Refining a nanobody against a Chloroflexota glutaredoxin family protein

The surface this nanobody covers on its target, a glutaredoxin family protein from Chloroflexota, consists of a partly hydrophobic helix and the loops around it. All structures and effects on binding described here come from computation, not from laboratory tests.

Target sequence: MPEVILYRQAACAACGPVERFLRERGVPFVSKDIGADPQALEEFVRLGYLSTPVTVIDGTPVPGFQPKRLAQLLQRAAEREGG

Starting nanobody sequence: QVQLQESGGGLVQAGGSLRLSCAASGSGLEIDFWGWYRQAPGKEREFVAGIFITGTITYADSVKGRFTISRDNAKNTVYLQMNSLKPEDTAVYYCAVFSLTLNPSVGGGNGLIFYWGQGTQVTVSS

Co-folded model of the target and the binder:
Amino acid sequence: MPEVILYRQAACAACGPVERFLRERGVPFVSKDIGADPQALEEFVRLGYLSTPVTVIDGTPVPGFQPKRLAQLLQRAAEREGG
Amino acid sequence: QVQLQESGGGLVQAGGSLRLSCAASGSGLEIDFWGWYRQAPGKEREFVAGIFITGTITYADSVKGRFTISRDNAKNTVYLQMNSLKPEDTAVYYCAVFSLTLNPSVGGGNGLIFYWGQGTQVTVSS
């Protein structure tokens, strides 16, 4: 299974859609709230994005809700794991 | 509302130095993070350096040992001292800040709000 981290915050319109996308596909992920967790914020600012959500799949960041890009990265991760 | 103004960019020869400044204007806003980011033409914006209100400082690996971030709390200003500049440092440099002053417990909470400057061009020639 790929390592999936979702950086989010409380007031985050696109965070729900990303979570739903991942859950509907049975993808486990770690949710990190950058407003509540100082370490999560330190990780987030290094990514180069200044808004949430950002989904990191095996180290590759995806800003916002981009379902095609998320699906592509999840498929590539599944292929690497199976190969 | 926060307004950010970057300054100190320009043209410099490889091996040279520049000092960028970012002054925040606005009243009553406590800034919890100051960051420098940069974007070269055709590339994604990347993190350069940041300083947290706690005093924690972090740098991108590509600039460690060459760049130094500092801040003046009394003036709401952050600086980036850039030494040993290389042509690959050429980019528009952006100051970014955020504040935790918004509190969800007051009945409608907003998340973190990041503010950006308009950027200052740094060009390093060989």
């Amino acid at each position: 299974m790929p390592e999936v981290i979702l950086y989010r915050q409380a007031a985050c319109a696109a965070c729900g859609p990303v979570e739903r996308f991942l859950r509907e596909r049975g993808v486990p992920f770690v949710s990190k709230d950058i407003g509540a967790d100082p370490q999560a914020l330190e990780e987030f600012v290094r990514l180069g994005y200044l808004s949430t959500p950002v989904t990191v799949i095996d180290g590759t960041p995806v800003p916002g809700f981009q379902p095609k890009r998320l699906a592509q990265l999840l498929q590539r991760a599944a292929e690497r794991e199976g190969g | 509302q926060v307004q950010l103004q970057e300054s100190g960019g320009g043209l410099v020869q490889a091996g040279g130095s520049l000092r960028l400044s970012c002054a925040a204007s606005g009243s009553g806003l406590e800034i919890d993070f100051w960051g420098w980011y940069r974007q070269a033409p055709g590339k994604e914006r990347e993190f350069v350096a940041g300083i947290f209100i706690t005093g924690t400082i972090t740098y991108a690996d590509s600039v460690k040992g060459r760049f130094t971030i500092s801040r003046d709390n009394a003036k709401n200003t952050v600086y980036l001292q850039m030494n040993s500049l290389k042509p690959e440092d050429t980019a528009v440099y952006y100051c970014a800040v955020f504040s935790l002053t918004l509190n969800p417990s007051v009945g409608g909470g907003n998340g973190l709000i990041f503010y950006w400057g308009q950027g200052t061009q740094v060009t390093v020639s060989s």

Residues are numbered sequentially along each chain, not by an antibody scheme. The target helix presents L41, E42, F44, V45 and R46, flanked by loops carrying Q9 to A11, I34 and G35, and G48 to T52. The nanobody meets them with its three binding loops, CDR1 to CDR3, and with framework residues. Each candidate is built from, and compared with, the best design so far, called the template.

The first candidate combines F33L in CDR1 with L100I in CDR3, and is likely, relative to the template, to be highly detrimental to binding. In the template, binder F33 rests against target V45, while binder L100 only grazes target G35. The candidate cannot be placed reliably, so its contacts are unknown, and neither substitution can be blamed alone.

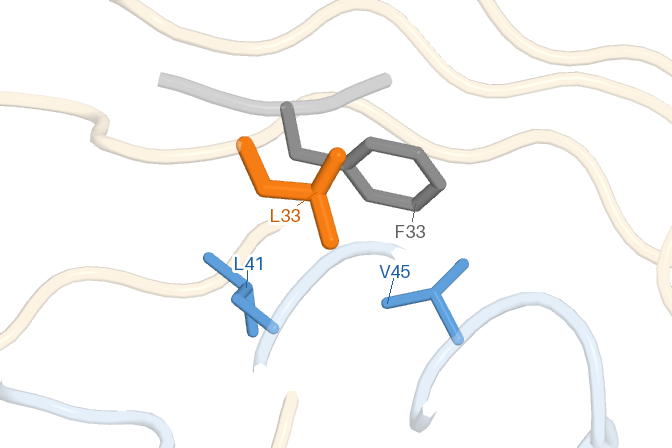
F33L near target L41 and V45, with the old side chain gray, the new one orange and target residues blue. Here and below, any dashes link polar atoms that lie close in one sampled model; the description keeps to bonds found in a majority of the models.

For A96V, at the base of CDR3, predicted affinity falls below the template's. The alanine lies against target L50, and with valine no dependable pose emerges. A branched side chain may be too bulky for this spot.

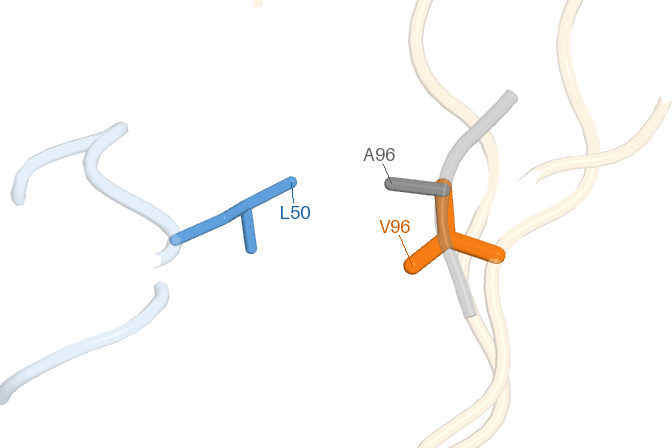
A96V beside target L50.

T56N in CDR2 is expected to leave affinity intact. Threonine skims target E42, whereas the asparagine amide donates a hydrogen bond to it. Meanwhile, binder L112 loses touch with target G35. An exposed hydrogen bond competes with water, which may limit its worth. The template stays.

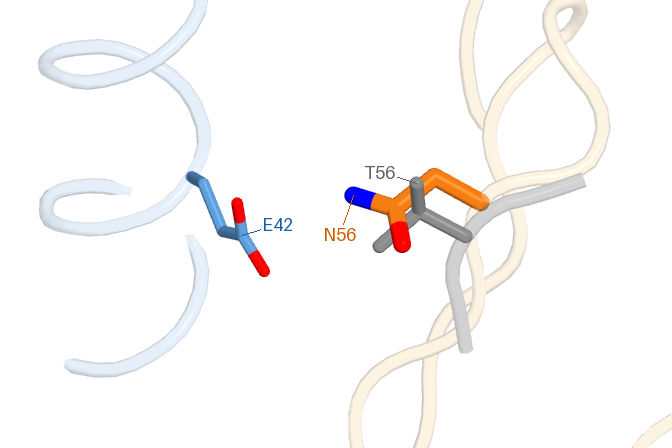
T56N beside target E42.

G108S in CDR3 is likely to benefit binding. Neither glycine nor serine holds a steady target contact, but binder F98 now reaches target F44 and V45, and binder R45 meets target L50. Serine allows fewer backbone conformations than glycine, so it may help indirectly by settling the loop. This candidate becomes the template.

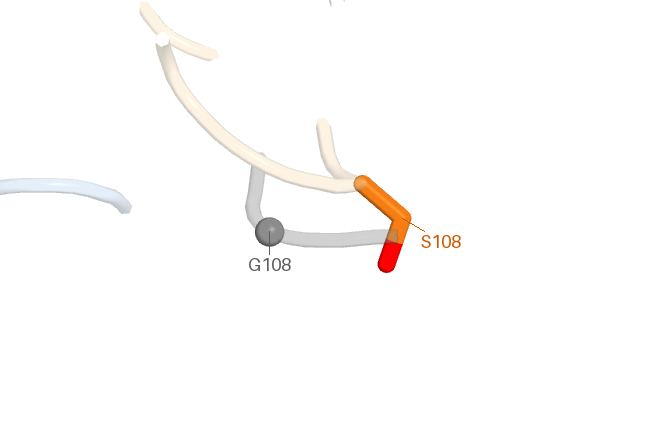
G108S, with the old binder laid onto the new pose and no target residue close enough to draw.

With L112Y in CDR3, predicted affinity improves over the template. Tyrosine keeps the leucine's backbone hydrogen bond to target Q9 and its contacts with target I34 and G35, and extends to target L41. Binder F47 slips off target V45, but the ring's wider reach across a nonpolar patch plausibly outweighs that. The template now carries G108S and L112Y.

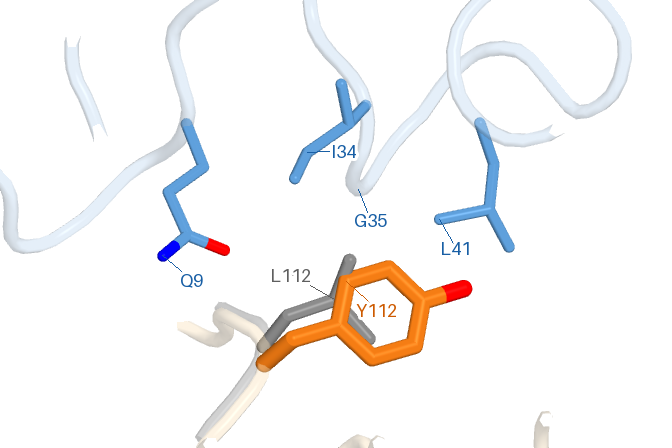
L112Y among target Q9, I34, G35 and L41.

Y112E is expected to lower affinity. Glutamate gives up the tyrosine's hydrogen bond and packing, and merely brushes target Q9 and S51. The pose shifts, and although new contacts form elsewhere, binder F98 leaves target F44, V45 and L50. A carboxylate seems a poor replacement for a ring on this nonpolar patch.

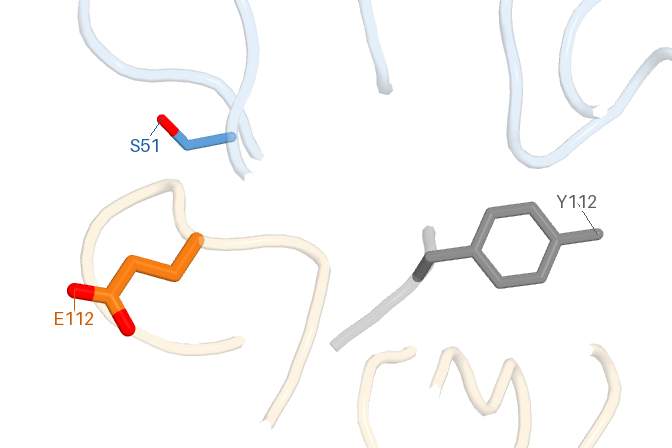
Y112E near target S51, with the old binder laid onto the new pose.

V106L and G111P, both in CDR3, are together likely to be neutral for binding. Leucine grazes target A11, where valine had no steady contact. Proline settles against target Q9, A10 and A11, while glycine only skimmed Q9 and A10. The added contact brings no net predicted gain, and the pair is not kept.

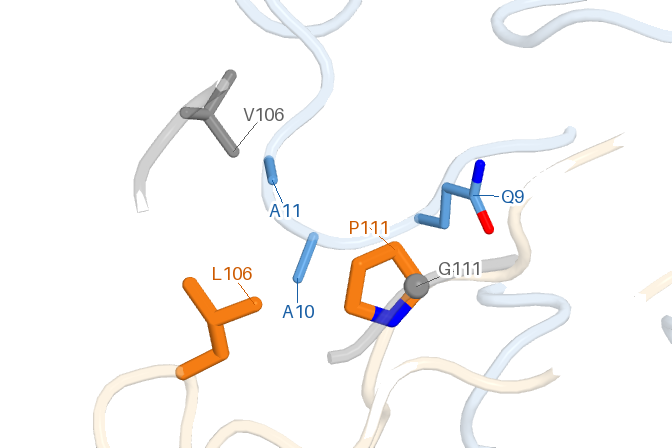
G111P and V106L near target Q9, A10 and A11.

Pairing T56I with F114N in CDR3 leaves predicted affinity far below the template's. Isoleucine loses the threonine's faint contact with target E42. Binder F114 lay against target F44, L50 and S51, whereas asparagine offers only a hydrogen bond to the L50 backbone. Binder F52, A96 and F98 also shed contacts. Losing the ring is the likelier cause, though the pair cannot establish that.

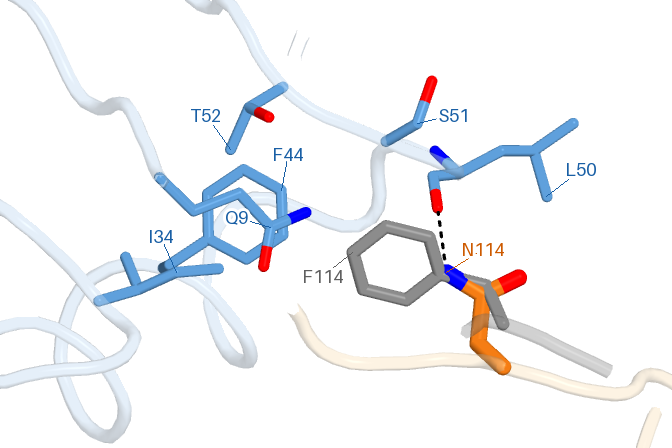
F114N among target Q9, I34, F44, L50, S51 and T52.

V106I is expected to leave affinity about where it is. Neither side chain touches the target steadily, so an extra carbon has little to act on. Binder F47 regains target V45, but the template is unchanged.

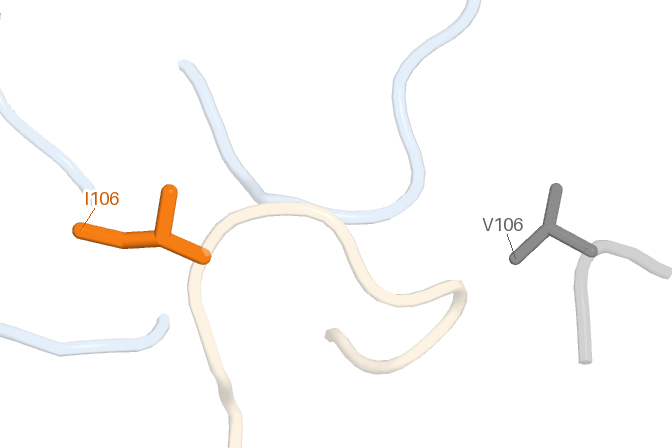
V106I, with the old binder laid onto the new pose and no target residue close enough to draw.

F52L in CDR2, together with N110P in CDR3, is likely to be detrimental to binding. Binder F52 spans target L41, E42 and V45, and the smaller leucine misses V45, although binder F47 picks it up. Proline trades the asparagine's glancing contact with target A10 for packing against G35. Either thinner coverage of the helix or a constrained loop could be responsible.

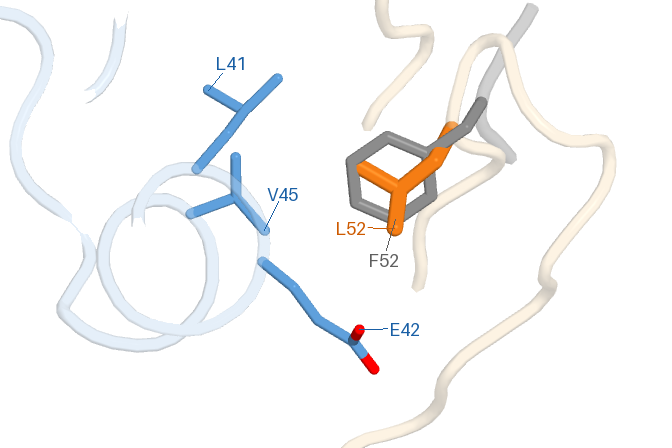
F52L against target L41, E42 and V45.

For T56R with Y112T, predicted affinity is diminished. Arginine turns a faint contact with target E42 into packing and a salt bridge. Threonine at 112 keeps the backbone hydrogen bond to target Q9 but no longer covers I34, G35 or L41, and binder F52 and F98 lose hydrophobic contacts too. Whatever the salt bridge offers, it apparently cannot offset these losses.

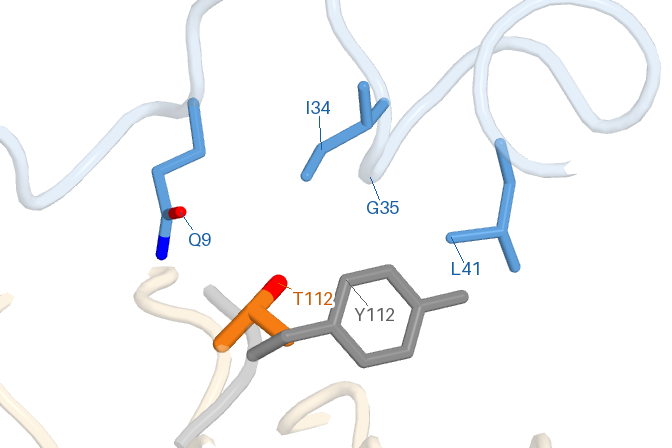
Y112T near target Q9, I34, G35 and L41.

F114L is expected to weaken binding. Leucine still meets target L50 but falls short of F44 and S51, and binder F52 loses target V45. Since leucine is also hydrophobic, the size and flat shape of phenylalanine appear to matter.

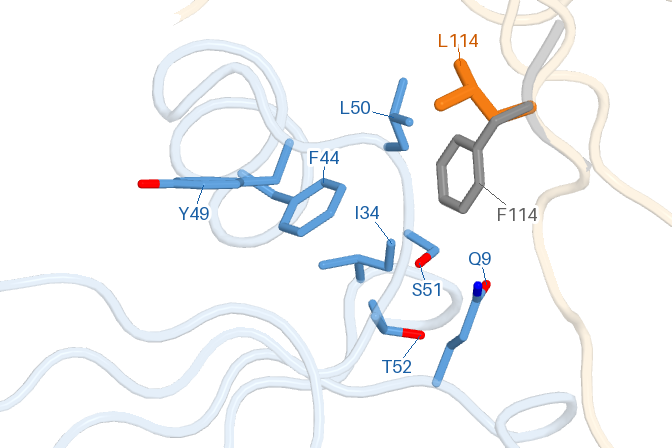
F114L among target Q9, I34, F44, Y49, L50, S51 and T52.

Y112S is likely to harm binding relative to the template. Of the tyrosine's contacts, serine preserves only the backbone hydrogen bond to target Q9. Binder F98 moves from target F44, V45 and L50 toward I34. This suggests that the tyrosine both covers its own patch and helps hold F98 in place.

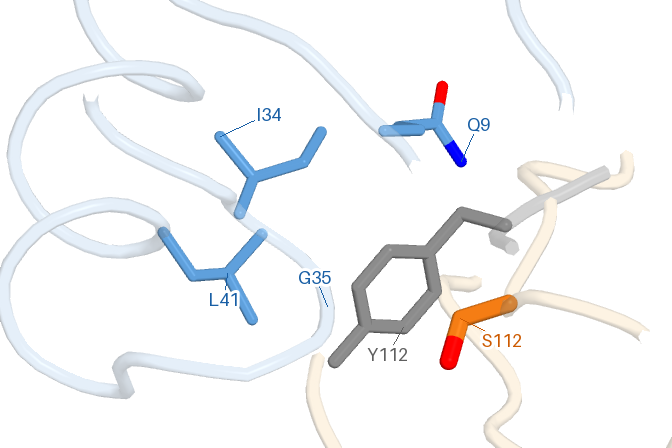
Y112S near target Q9, I34, G35 and L41.

With E30R in CDR1 and T56R, predicted affinity rises above the template's. Binder R56 again lies along target E42 and forms a salt bridge, where threonine hardly reached. Position 30 has no steady contact before or after, though reversing its charge could act at a distance. The credit cannot be divided, and both substitutions join the template.

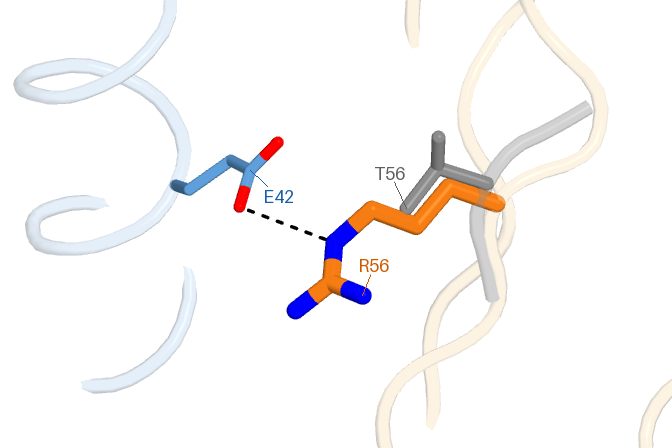
T56R beside target E42.

Y112T, made alone on this template, is expected to lower affinity sharply. Threonine retains the backbone hydrogen bond to target Q9 and adds another hydrogen bond and packing there, but abandons I34, G35 and L41. The pose shifts, with binder F98 leaving target V45 and L50, and binder F114 leaving target S51. A tighter hold on Q9 seems no substitute for the ring.

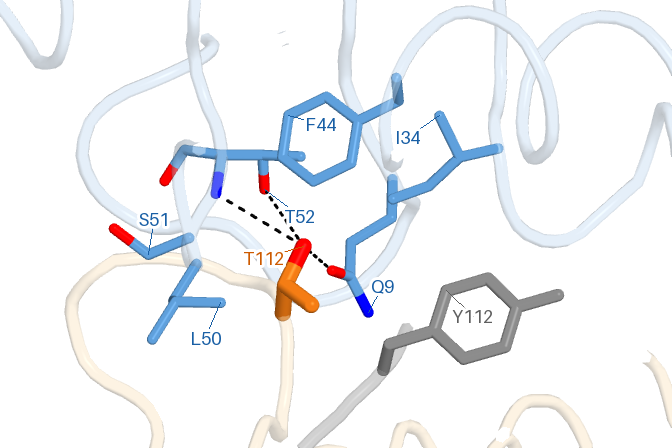
Y112T with target Q9, I34, F44, L50, S51 and T52, the old binder laid onto the new pose.

S108R with F114L is likely to be detrimental to binding. Binder S108, which by now grazes target A10, gives way to an arginine with no steady contact. Leucine at 114 again holds target L50 without F44 or S51. Given the earlier result for F114L alone, that substitution may account for the decline.

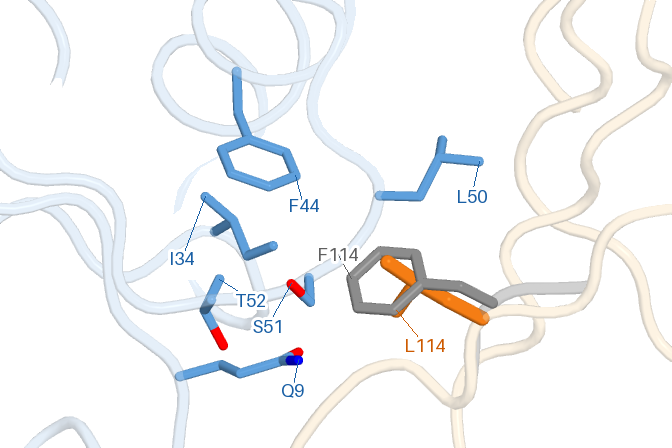
F114L among target Q9, I34, F44, L50, S51 and T52.

For R56H, predicted affinity is retained. Histidine replaces the salt bridge and packing at target E42 with a hydrogen bond, and binder F52 loses target V45. As T56N was also neutral, this position seems tolerant of different polar side chains, and the salt bridge looks dispensable. The template keeps R56.

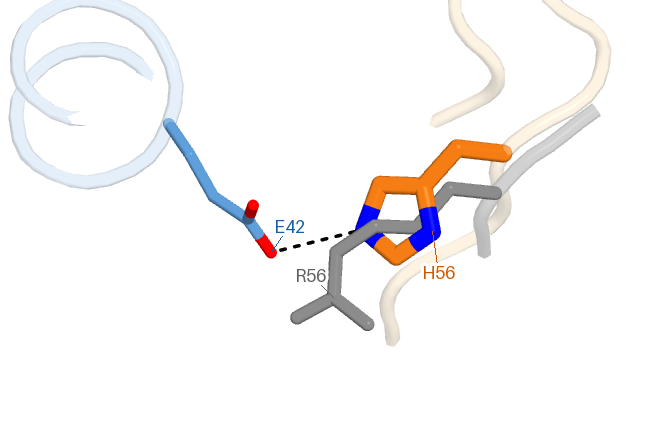
R56H beside target E42.

G111A is expected to leave affinity intact. The new methyl group rests against target Q9 and A10, which glycine only brushed, and binder N110 meets target G35. As with the candidate carrying proline here, closer contact with this loop yields no clear predicted benefit, so glycine stays.

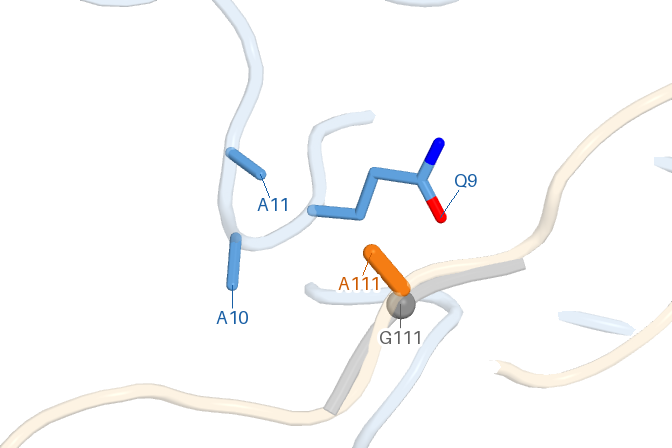
G111A near target Q9, A10 and A11.

F33M is likely to be very damaging to binding. Methionine still touches target V45, while binder F52 loses that residue and binder R45 gains target L50. These modest changes do not explain so large a drop. The rigid ring may brace neighboring binder residues, which would also fit the result for the candidate containing F33L.

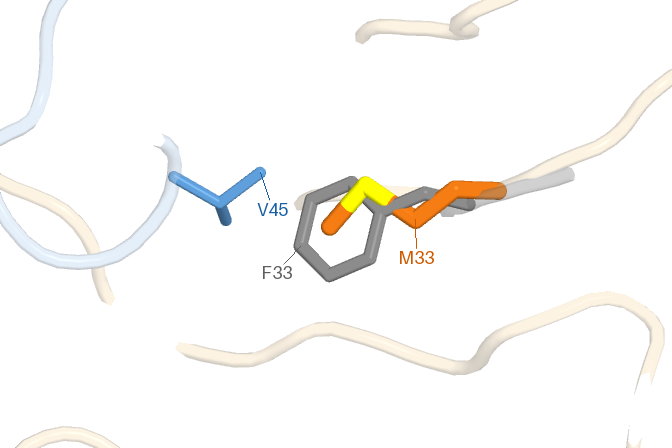
F33M beside target V45.

The best design overall carries E30R, T56R, G108S and L112Y. It is predicted to bind far better than the starting nanobody, with moderate confidence in its modelled interface.

Final nanobody sequence: QVQLQESGGGLVQAGGSLRLSCAASGSGLRIDFWGWYRQAPGKEREFVAGIFITGRITYADSVKGRFTISRDNAKNTVYLQMNSLKPEDTAVYYCAVFSLTLNPSVGSGNGYIFYWGQGTQVTVSS

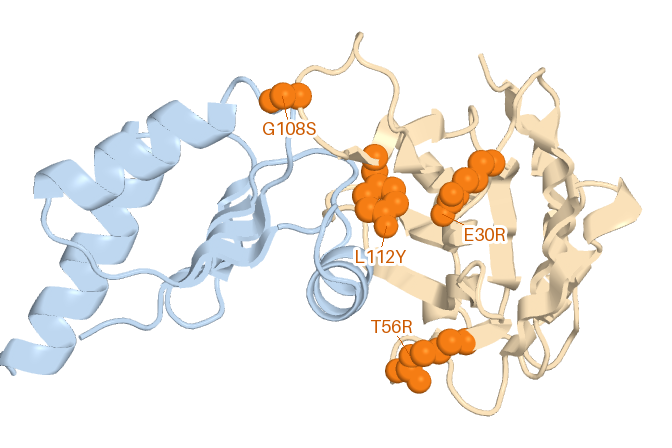
The final complex, with the target pale blue, the binder pale orange and the side chains that differ from the start as orange spheres.

On this target, the predictions favor broad aromatic coverage of the hydrophobic surface formed by I34, L41, F44, V45 and L50. In the binder, that means tyrosine at 112, phenylalanine at 33 and 114, and probably phenylalanine at 52, with a small alanine at 96 beside target L50. Binder F98 bridges target L41, F44, V45 and L50, binder Y37, F47 and W116 complete the cover, and binder T58 and Y59 hydrogen-bond to target R46, although none of these is varied here.

Around that core, the predictions favor serine over glycine at binder position 108, and arginine at 30 together with arginine or histidine at 56, facing target E42. Conservative changes at 106 and added contact from 111 appear to offer little. They disfavor short or acidic side chains at 112, extra bulk at 96, and giving up the rings at 33 or 114, even for other hydrophobic residues.